Side-chain swaps in a nanobody designed against a DUF473 protein

The target was a DUF473 domain-containing protein from Methanocella.

Target sequence: MRLVALTGLSRDALNELSRRRVRTFEFHSANNVLAFSELSAGDRVFLVDASPSDLAPGLCGCIATIKAFDTRMQHVFFSSPGQSEEVESMSARAQLSFYSLGKIKSIERVGLYEPIHVEVIEVTYCEAR

Starting nanobody, numbered sequentially along the chain: QVQLQESGGGLVQAGGSLRLSCAASGHLPGITAMGWFRQAPGKEREFVGAILMLFGSTSYADSVKDRFTISRDNAKNTVYLEMNNLKPEDTAVYYCAAAVSGEYEPSDPSAYDYWGQGTQVTVSS

Modelled complex:
Amino acid sequence: MRLVALTGLSRDALNELSRRRVRTFEFHSANNVLAFSELSAGDRVFLVDASPSDLAPGLCGCIATIKAFDTRMQHVFFSSPGQSEEVESMSARAQLSFYSLGKIKSIERVGLYEPIHVEVIEVTYCEAR
Amino acid sequence: QVQLQESGGGLVQAGGSLRLSCAASGHLPGITAMGWFRQAPGKEREFVGAILMLFGSTSYADSVKDRFTISRDNAKNTVYLEMNNLKPEDTAVYYCAAAVSGEYEPSDPSAYDYWGQGTQVTVSS
Repeated sequence: MRLVALTGLSRDALNELSRRRVRTFEFHSANNVLAFSELSAGDRVFLVDASPSDLAPGLCGCIATIKAFDTRMQHVFFSSPGQSEEVESMSARAQLSFYSLGKIKSIERVGLYEPIHVEVIEVTYCEAR
Repeated sequence: QVQLQESGGGLVQAGGSLRLSCAASGHLPGITAMGWFRQAPGKEREFVGAILMLFGSTSYADSVKDRFTISRDNAKNTVYLEMNNLKPEDTAVYYCAAAVSGEYEPSDPSAYDYWGQGTQVTVSS
């Protein structure tokens, strides 16, 4: 199945999702936050503990269904002597429901700061790497 | 529908070792954890240990920690319970269980949706 990949999650967060079946996640990376521009409640996503640059075929993770999500833009103001700077901070908060385990078959990437798509197969187990 | 079949039980002397197997069949996608429980005559079912399917994290009851090890053979869809330094107190029927739905707590029998029929382990003194 072809899914949007949400990356850079902790192994503990993925284990908790599989144990608890439902968990709320916060996402702060550009790839992850921008992914929600093409997602809706009821869509499935692939969650993996690898960074975008470390994605590879054979990596395991969770297939999850989006229950609900919201995206925010925050302005964070930094100042130092002789200088001031405003930084935009984007985040998404999503309630995800565990569906199954999956393994990456192939990775589709168009560019930096864009949603990442993966082809995954459903599996019954994942080995530690 | 998941079917679980335990095997490998038997009679062993105290201090001995035994390995139990739990073969899983049926609709396996969606299983998040496999657990081992045991029940001695006249006692309630007791948690022994569990393994998560995602990354293979294990947890154990304090009474068996450092003596028992849970592992998985992914090619055979089989979970093992290796029991070392067995004691007469370990005598029980051992059950394999699988968690598919609901909130999961490893030590809670109600968290597990499918159960095997059990295999007898008897440790003689």

Every structure and outcome here was computed, and none was measured.

Trial 1 swapped the binder's leucine 52 and methionine 53, both in CDR2, to arginine, and the variant ranked far worse than the start. Leu52 had rested against target Asn15 and Arg19, while Met53 had shared a backbone hydrogen bond with target Cys126. No reliable binding pose emerged. Added positive charge beside an arginine-rich helix may have been unfavorable, but neither swap could be blamed separately.

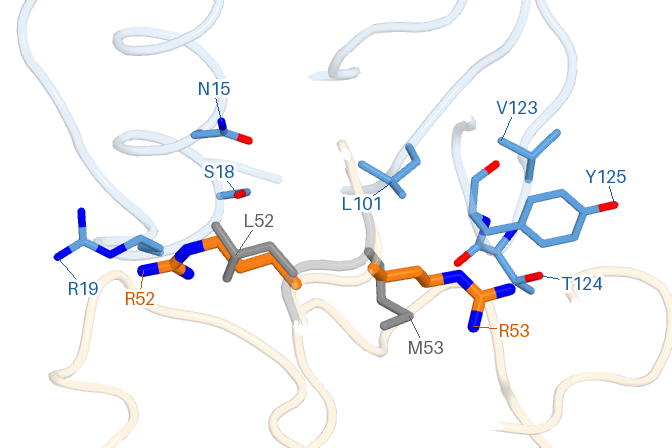
Leucine 52 and methionine 53 to arginine, overlaid on the earlier pose near target Asn15, Arg19 and Tyr125, with old side chains gray, new ones orange and target residues blue. In every panel, a dashed line is a polar contact in that particular model; the discussion ignores those that don't recur across predictions.

Trial 2 changed leucine 52 to glutamine and aspartate 113 to asparagine, giving a poorer predicted binder. The variant could not be placed with confidence. Binder Asp113, in CDR3, had lacked any steady target contact, so disturbed packing at position 52 was the likelier, though unproven, cause.

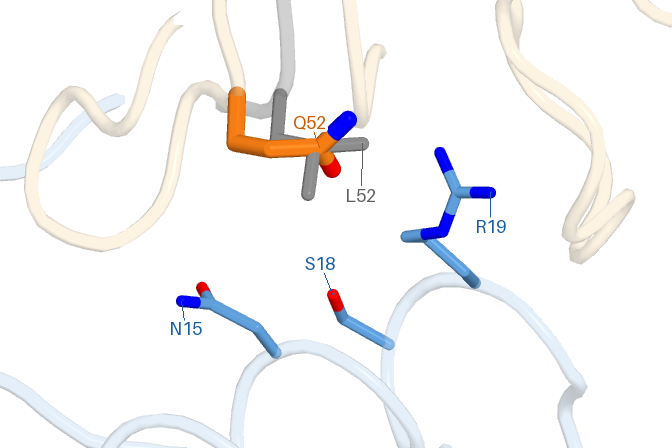
Leucine 52 to glutamine, beside target Asn15, Ser18 and Arg19.

In trial 3, threonine 32 to isoleucine made the design far more likely to bind, by the model. This CDR1 threonine had touched target Ser18 and Phe98, and isoleucine kept the Phe98 contact. A wholly nonpolar side chain plausibly suited that aromatic ring better. Binder Phe55 also gained packing against target Cys126 and Ala128, while binder Leu52 lost target Asn15. This became the running best.

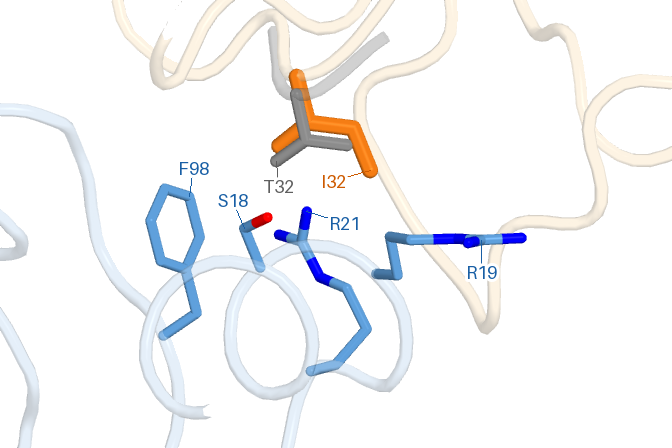
Threonine 32 to isoleucine, beside target Ser18 and Phe98.

Trial 4 swapped isoleucine 31 to leucine and ranked worse. Both CDR1 side chains only grazed the target, but contacts shifted elsewhere. Binder Gly30 and Gly102 gained backbone hydrogen bonds to target Arg21, whereas binder Pro29 lost target Glu122, and binder Leu54 traded target Asn15 and Cys126 for Gly61. The lost packing may have outweighed the gains.

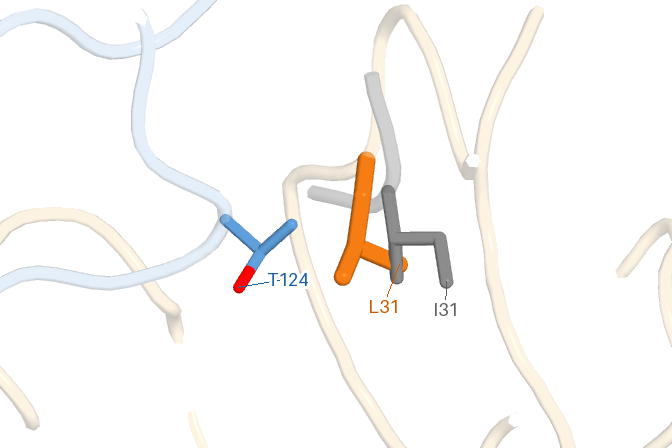
Isoleucine 31 to leucine, beside target Thr124.

Trial 5 combined leucine 54 to serine with tyrosine 104 to glutamine, a pair predicted to be severely damaging. Leu54, in CDR2, had nestled among target Leu14, Asn15, Cys62, Leu101 and Cys126. Tyr104, in CDR3, had held target Arg19 through packing and a backbone hydrogen bond. No dependable pose remained. A small, polar serine probably could not fill leucine's largely hydrophobic pocket, although losing the tyrosine ring may also have mattered.

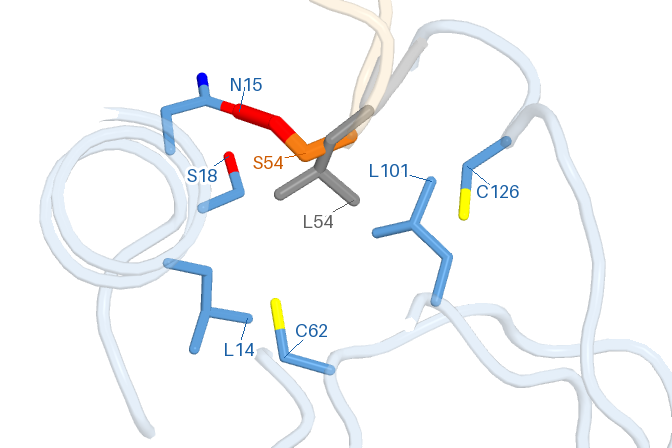
Leucine 54 to serine, among target Leu14, Cys62, Leu101 and Cys126.

Trial 6 made the swap of leucine 52 to arginine alone, and it was predicted to be tolerated, ranking about the same. Packing against target Arg19 gave way to hydrogen bonds with target Ser18 and the Asn15 backbone, apparently an even exchange. The running best kept its leucine.

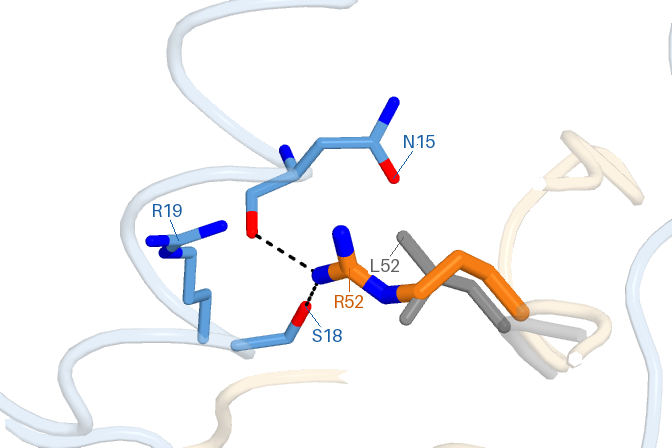
Leucine 52 to arginine, beside target Asn15, Ser18 and Arg19.

Trial 7 changed proline 29 to tyrosine, methionine 53 to asparagine and serine 101 to proline, producing a better predicted binder. In CDR1, Tyr29 extended proline's contact with target Glu122 to Val123 and Thr124. In CDR2, Asn53 preserved the packing against target Tyr125 and the backbone bond with Cys126, and added a hydrogen bond to the Thr124 backbone. In CDR3, Pro101 lay against target Arg21 and Phe98, where serine had only brushed Arg21.

Among other shifts, binder Gly102 gained a backbone bond with target Arg19, while binder Val100 lost its bond to target Arg21. A broader ring, a hydrogen-bonding amide and a stiffer loop could each have helped, but none was tested alone. All three swaps entered the running best.

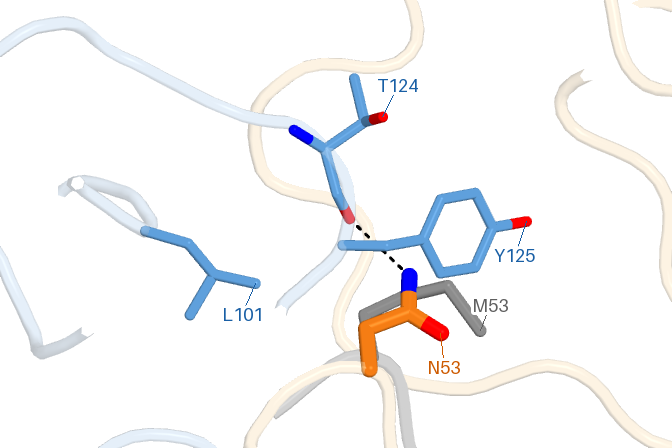
Methionine 53 to asparagine, beside target Leu101, Thr124 and Tyr125.

Trial 8 swapped leucine 54 to phenylalanine, phenylalanine 55 to tryptophan and glutamate 103 to tyrosine. The result was expected to be a much weaker binder. Leu54 had occupied its pocket, Phe55 had leaned on target Arg11 and Leu14, and Glu103 had bonded backbone to backbone with target Arg19. The larger rings may have crowded the interface, though there was no trustworthy pose to show it.

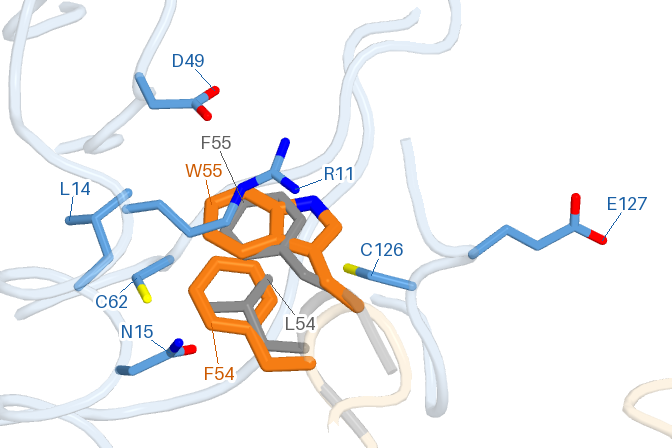
Leucine 54 to phenylalanine and phenylalanine 55 to tryptophan, near target Arg11, Leu14 and Cys126.

Trial 9 brought together isoleucine 32 to glutamate, glycine 102 to aspartate and tyrosine 104 to phenylalanine, and ranked far worse. Ile32 had been touching target Ser18 and Phe98, and the other two had bonded to the backbone of target Arg19. The variant's placement was uncertain. A charge against Phe98 was one plausible cost, and the loss of glycine's flexibility another.

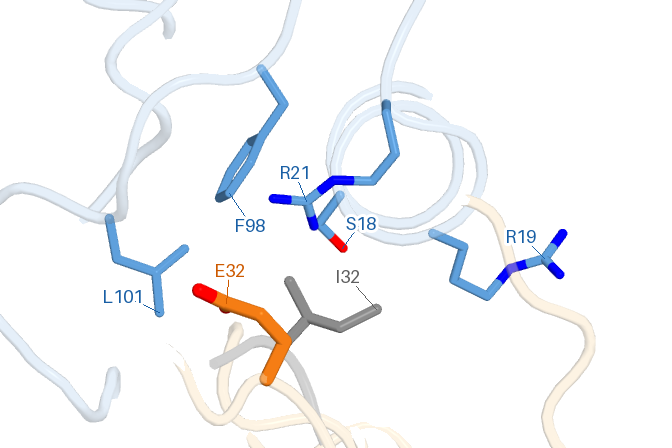
Isoleucine 32 to glutamate, near target Ser18, Arg21 and Phe98.

In trial 10, phenylalanine 55 to tyrosine with glutamate 103 to aspartate was predicted to be advantageous. Tyr55 stayed against target Arg11 and lost Leu14, but gained hydrogen bonds to the target backbone at Cys60, presumably through its hydroxyl, and at Cys126, through its own backbone. Asp103 simply kept the backbone bond with target Arg19. The contacts pointed toward tyrosine without isolating its effect, and both swaps joined the running best.

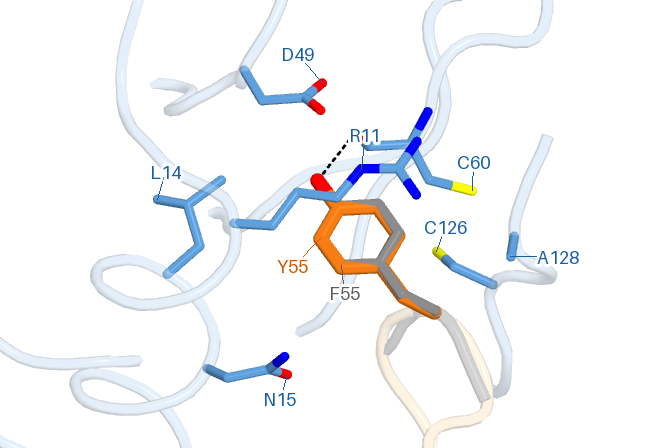
Phenylalanine 55 to tyrosine, near target Arg11, Leu14, Cys60 and Cys126.

Trial 11 paired leucine 52 to arginine with glycine 102 to aspartate, leaving the design less likely to bind, by the model. Arg52 retained leucine's packing against target Asn15 and added hydrogen bonds to that residue's backbone and to Ser18. Asp102 kept the backbone bond with target Arg19. These contacts did not explain the decline.

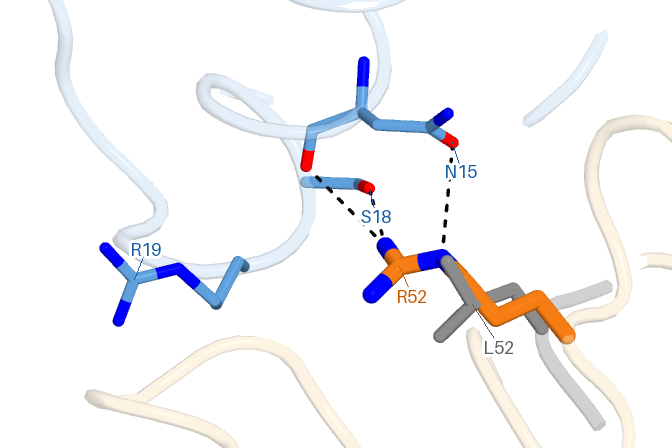
Leucine 52 to arginine, with target Asn15, Ser18 and Arg19.

Trial 12 changed glycine 56 to aspartate, valine 100 to arginine and glycine 102 to aspartate, giving a far poorer predicted binder. In CDR2, Gly56 had skimmed target Cys126, whereas Asp56 pressed against target Glu127, bringing like charges together. Position 100 had no steady contact before or after, and Asp102 lost the backbone bond with target Arg19. Repulsion and the lost bond could both have contributed.

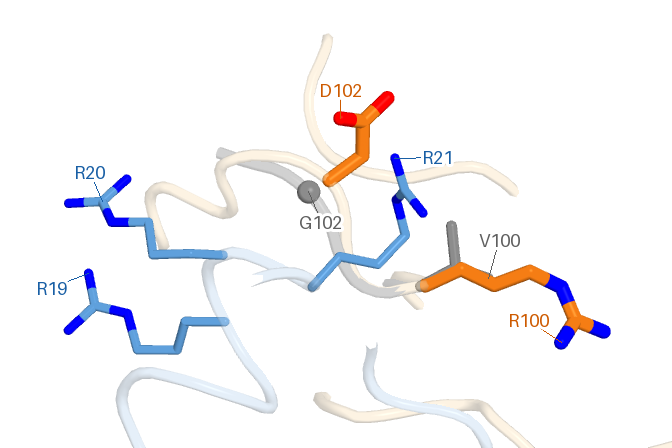
Glycine 102 to aspartate and valine 100 to arginine, near target Arg19, Arg20 and Arg21.

Trial 13 applied leucine 52 to arginine alone to the running best, and it ranked far worse. Leucine had sat against target Asn15, but arginine only grazed Asn15, Ser18 and Arg19, without the hydrogen bonds of trial 6. Binder Leu54 also lost target Gly61. The swaps accepted since then may have left arginine a poorer fit, so tolerance in one design did not transfer to another.

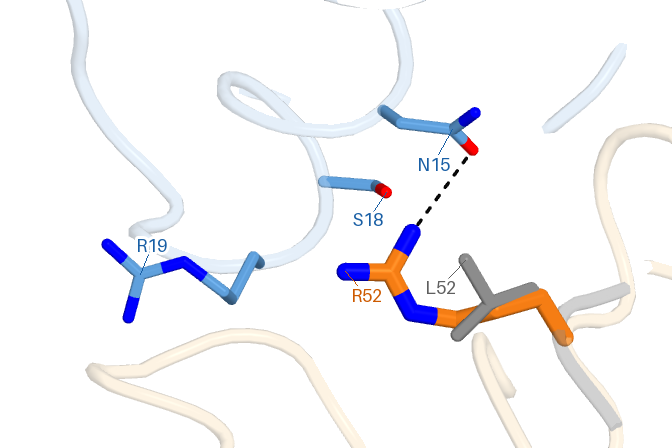
Leucine 52 to arginine, near target Asn15, Ser18 and Arg19.

Trial 14 swapped glycines 56 and 102 to aspartate and was predicted to be severely damaging. Asp56 made only glancing contact with target Cys126, Glu127 and Ala128, and Asp102 again lost the bond with target Arg19. Despite gains elsewhere, binder Leu28 lost target Thr124, and binder Tyr29 lost target Glu122 and Val123, suggesting that the disturbance reached CDR1.

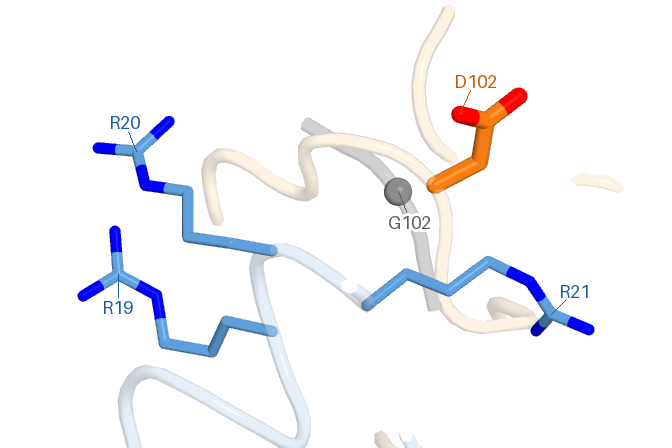
Glycine 102 to aspartate, beside target Arg19, Arg20 and Arg21.

Trial 15 tested glycine 102 to aspartate by itself, and the variant was expected to be a much weaker binder. The backbone bond with target Arg19 vanished, and aspartate formed no salt bridge with the nearby arginines. Binder Tyr29 and Leu54 lost some packing, although framework Arg72 gained a salt bridge with target Glu127. Glycine may have allowed a loop shape that aspartate strained, even where the bond survived, as in trial 11. Why that pair did less harm than either of its swaps alone remained unclear.

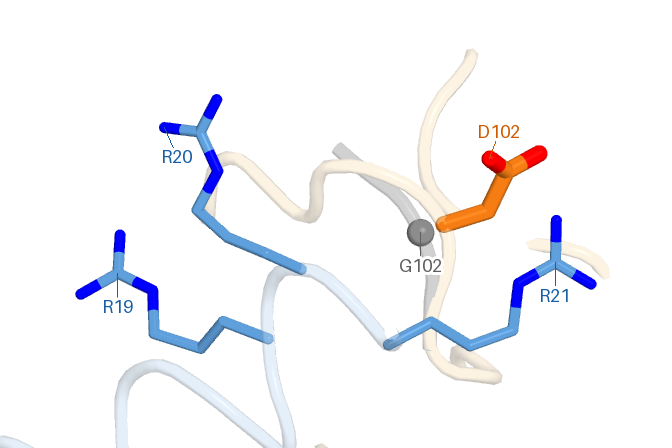
Glycine 102 to aspartate, with target Arg19, Arg20 and Arg21.

Trial 16 combined leucine 52 to arginine with glycine 56 to aspartate and ranked far worse. Arg52 kept the packing against target Asn15 and bonded to its backbone, while Asp56 scarcely reached the target. Binder Leu28 and Tyr29 both lost target Thr124, and binder Leu54 lost target Gly61. The new bond apparently could not offset the looser packing.

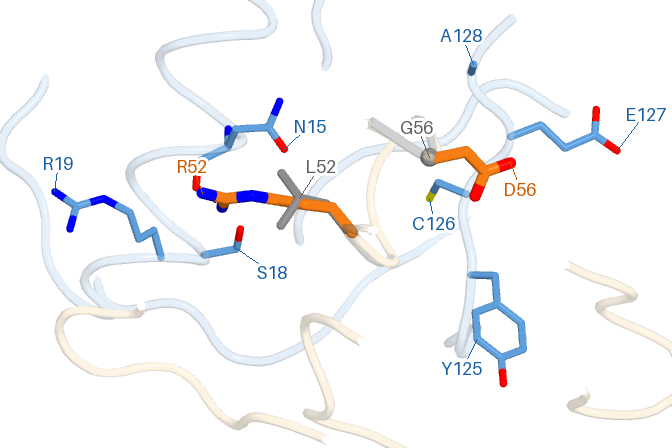
Leucine 52 to arginine and glycine 56 to aspartate, near target Asn15, Ser18, Cys126 and Glu127.

The best design overall came from trial 10 and ranked far better than the start. It carried Tyr29, Ile32, Asn53, Tyr55, Pro101 and Asp103.

Final sequence: QVQLQESGGGLVQAGGSLRLSCAASGHLYGIIAMGWFRQAPGKEREFVGAILNLYGSTSYADSVKDRFTISRDNAKNTVYLEMNNLKPEDTAVYYCAAAVPGDYEPSDPSAYDYWGQGTQVTVSS

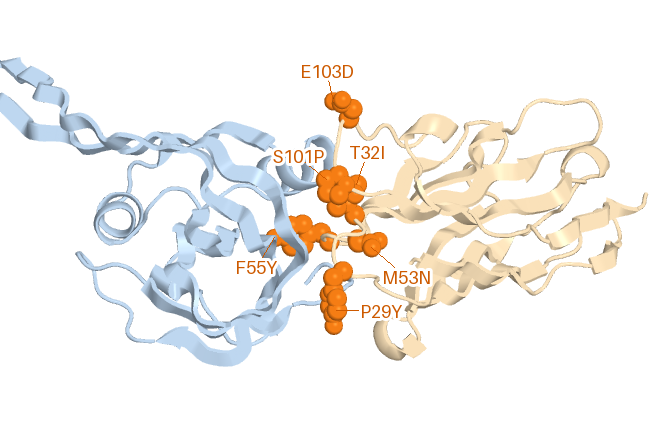
The whole final complex, with the target pale blue, the binder pale orange and side chains that differ from the start as orange spheres.

The predictions favored a binder that used all three loops. In CDR1, the clearest gain was nonpolar Ile32 against target Phe98, with Leu28 and Tyr29 covering the target stretch from Glu122 to Thr124 and Ile31 left unchanged. In CDR2, they favored Leu52 against target Asn15 and a medium-sized hydrophobic Leu54 in the pocket by target Leu14 and Leu101, flanked by Asn53 and Tyr55 hydrogen bonding to the target backbone. In CDR3, they favored Pro101 against target Arg21 and Phe98, backbone bonds from Gly102, Asp103 and Tyr104 to target Arg19, and acidic Glu105 forming salt bridges with target Arg19 and Arg20.

The predictions argued against aspartate at binder position 102 and, in the improved design, arginine at 52. Less certainly, because these swaps came in groups, they disfavored acids at 32 or 56, arginine at 53, serine at 54 and bulkier side chains at 54 and 55. Close packing and intact backbone hydrogen bonds generally fared better than added charge.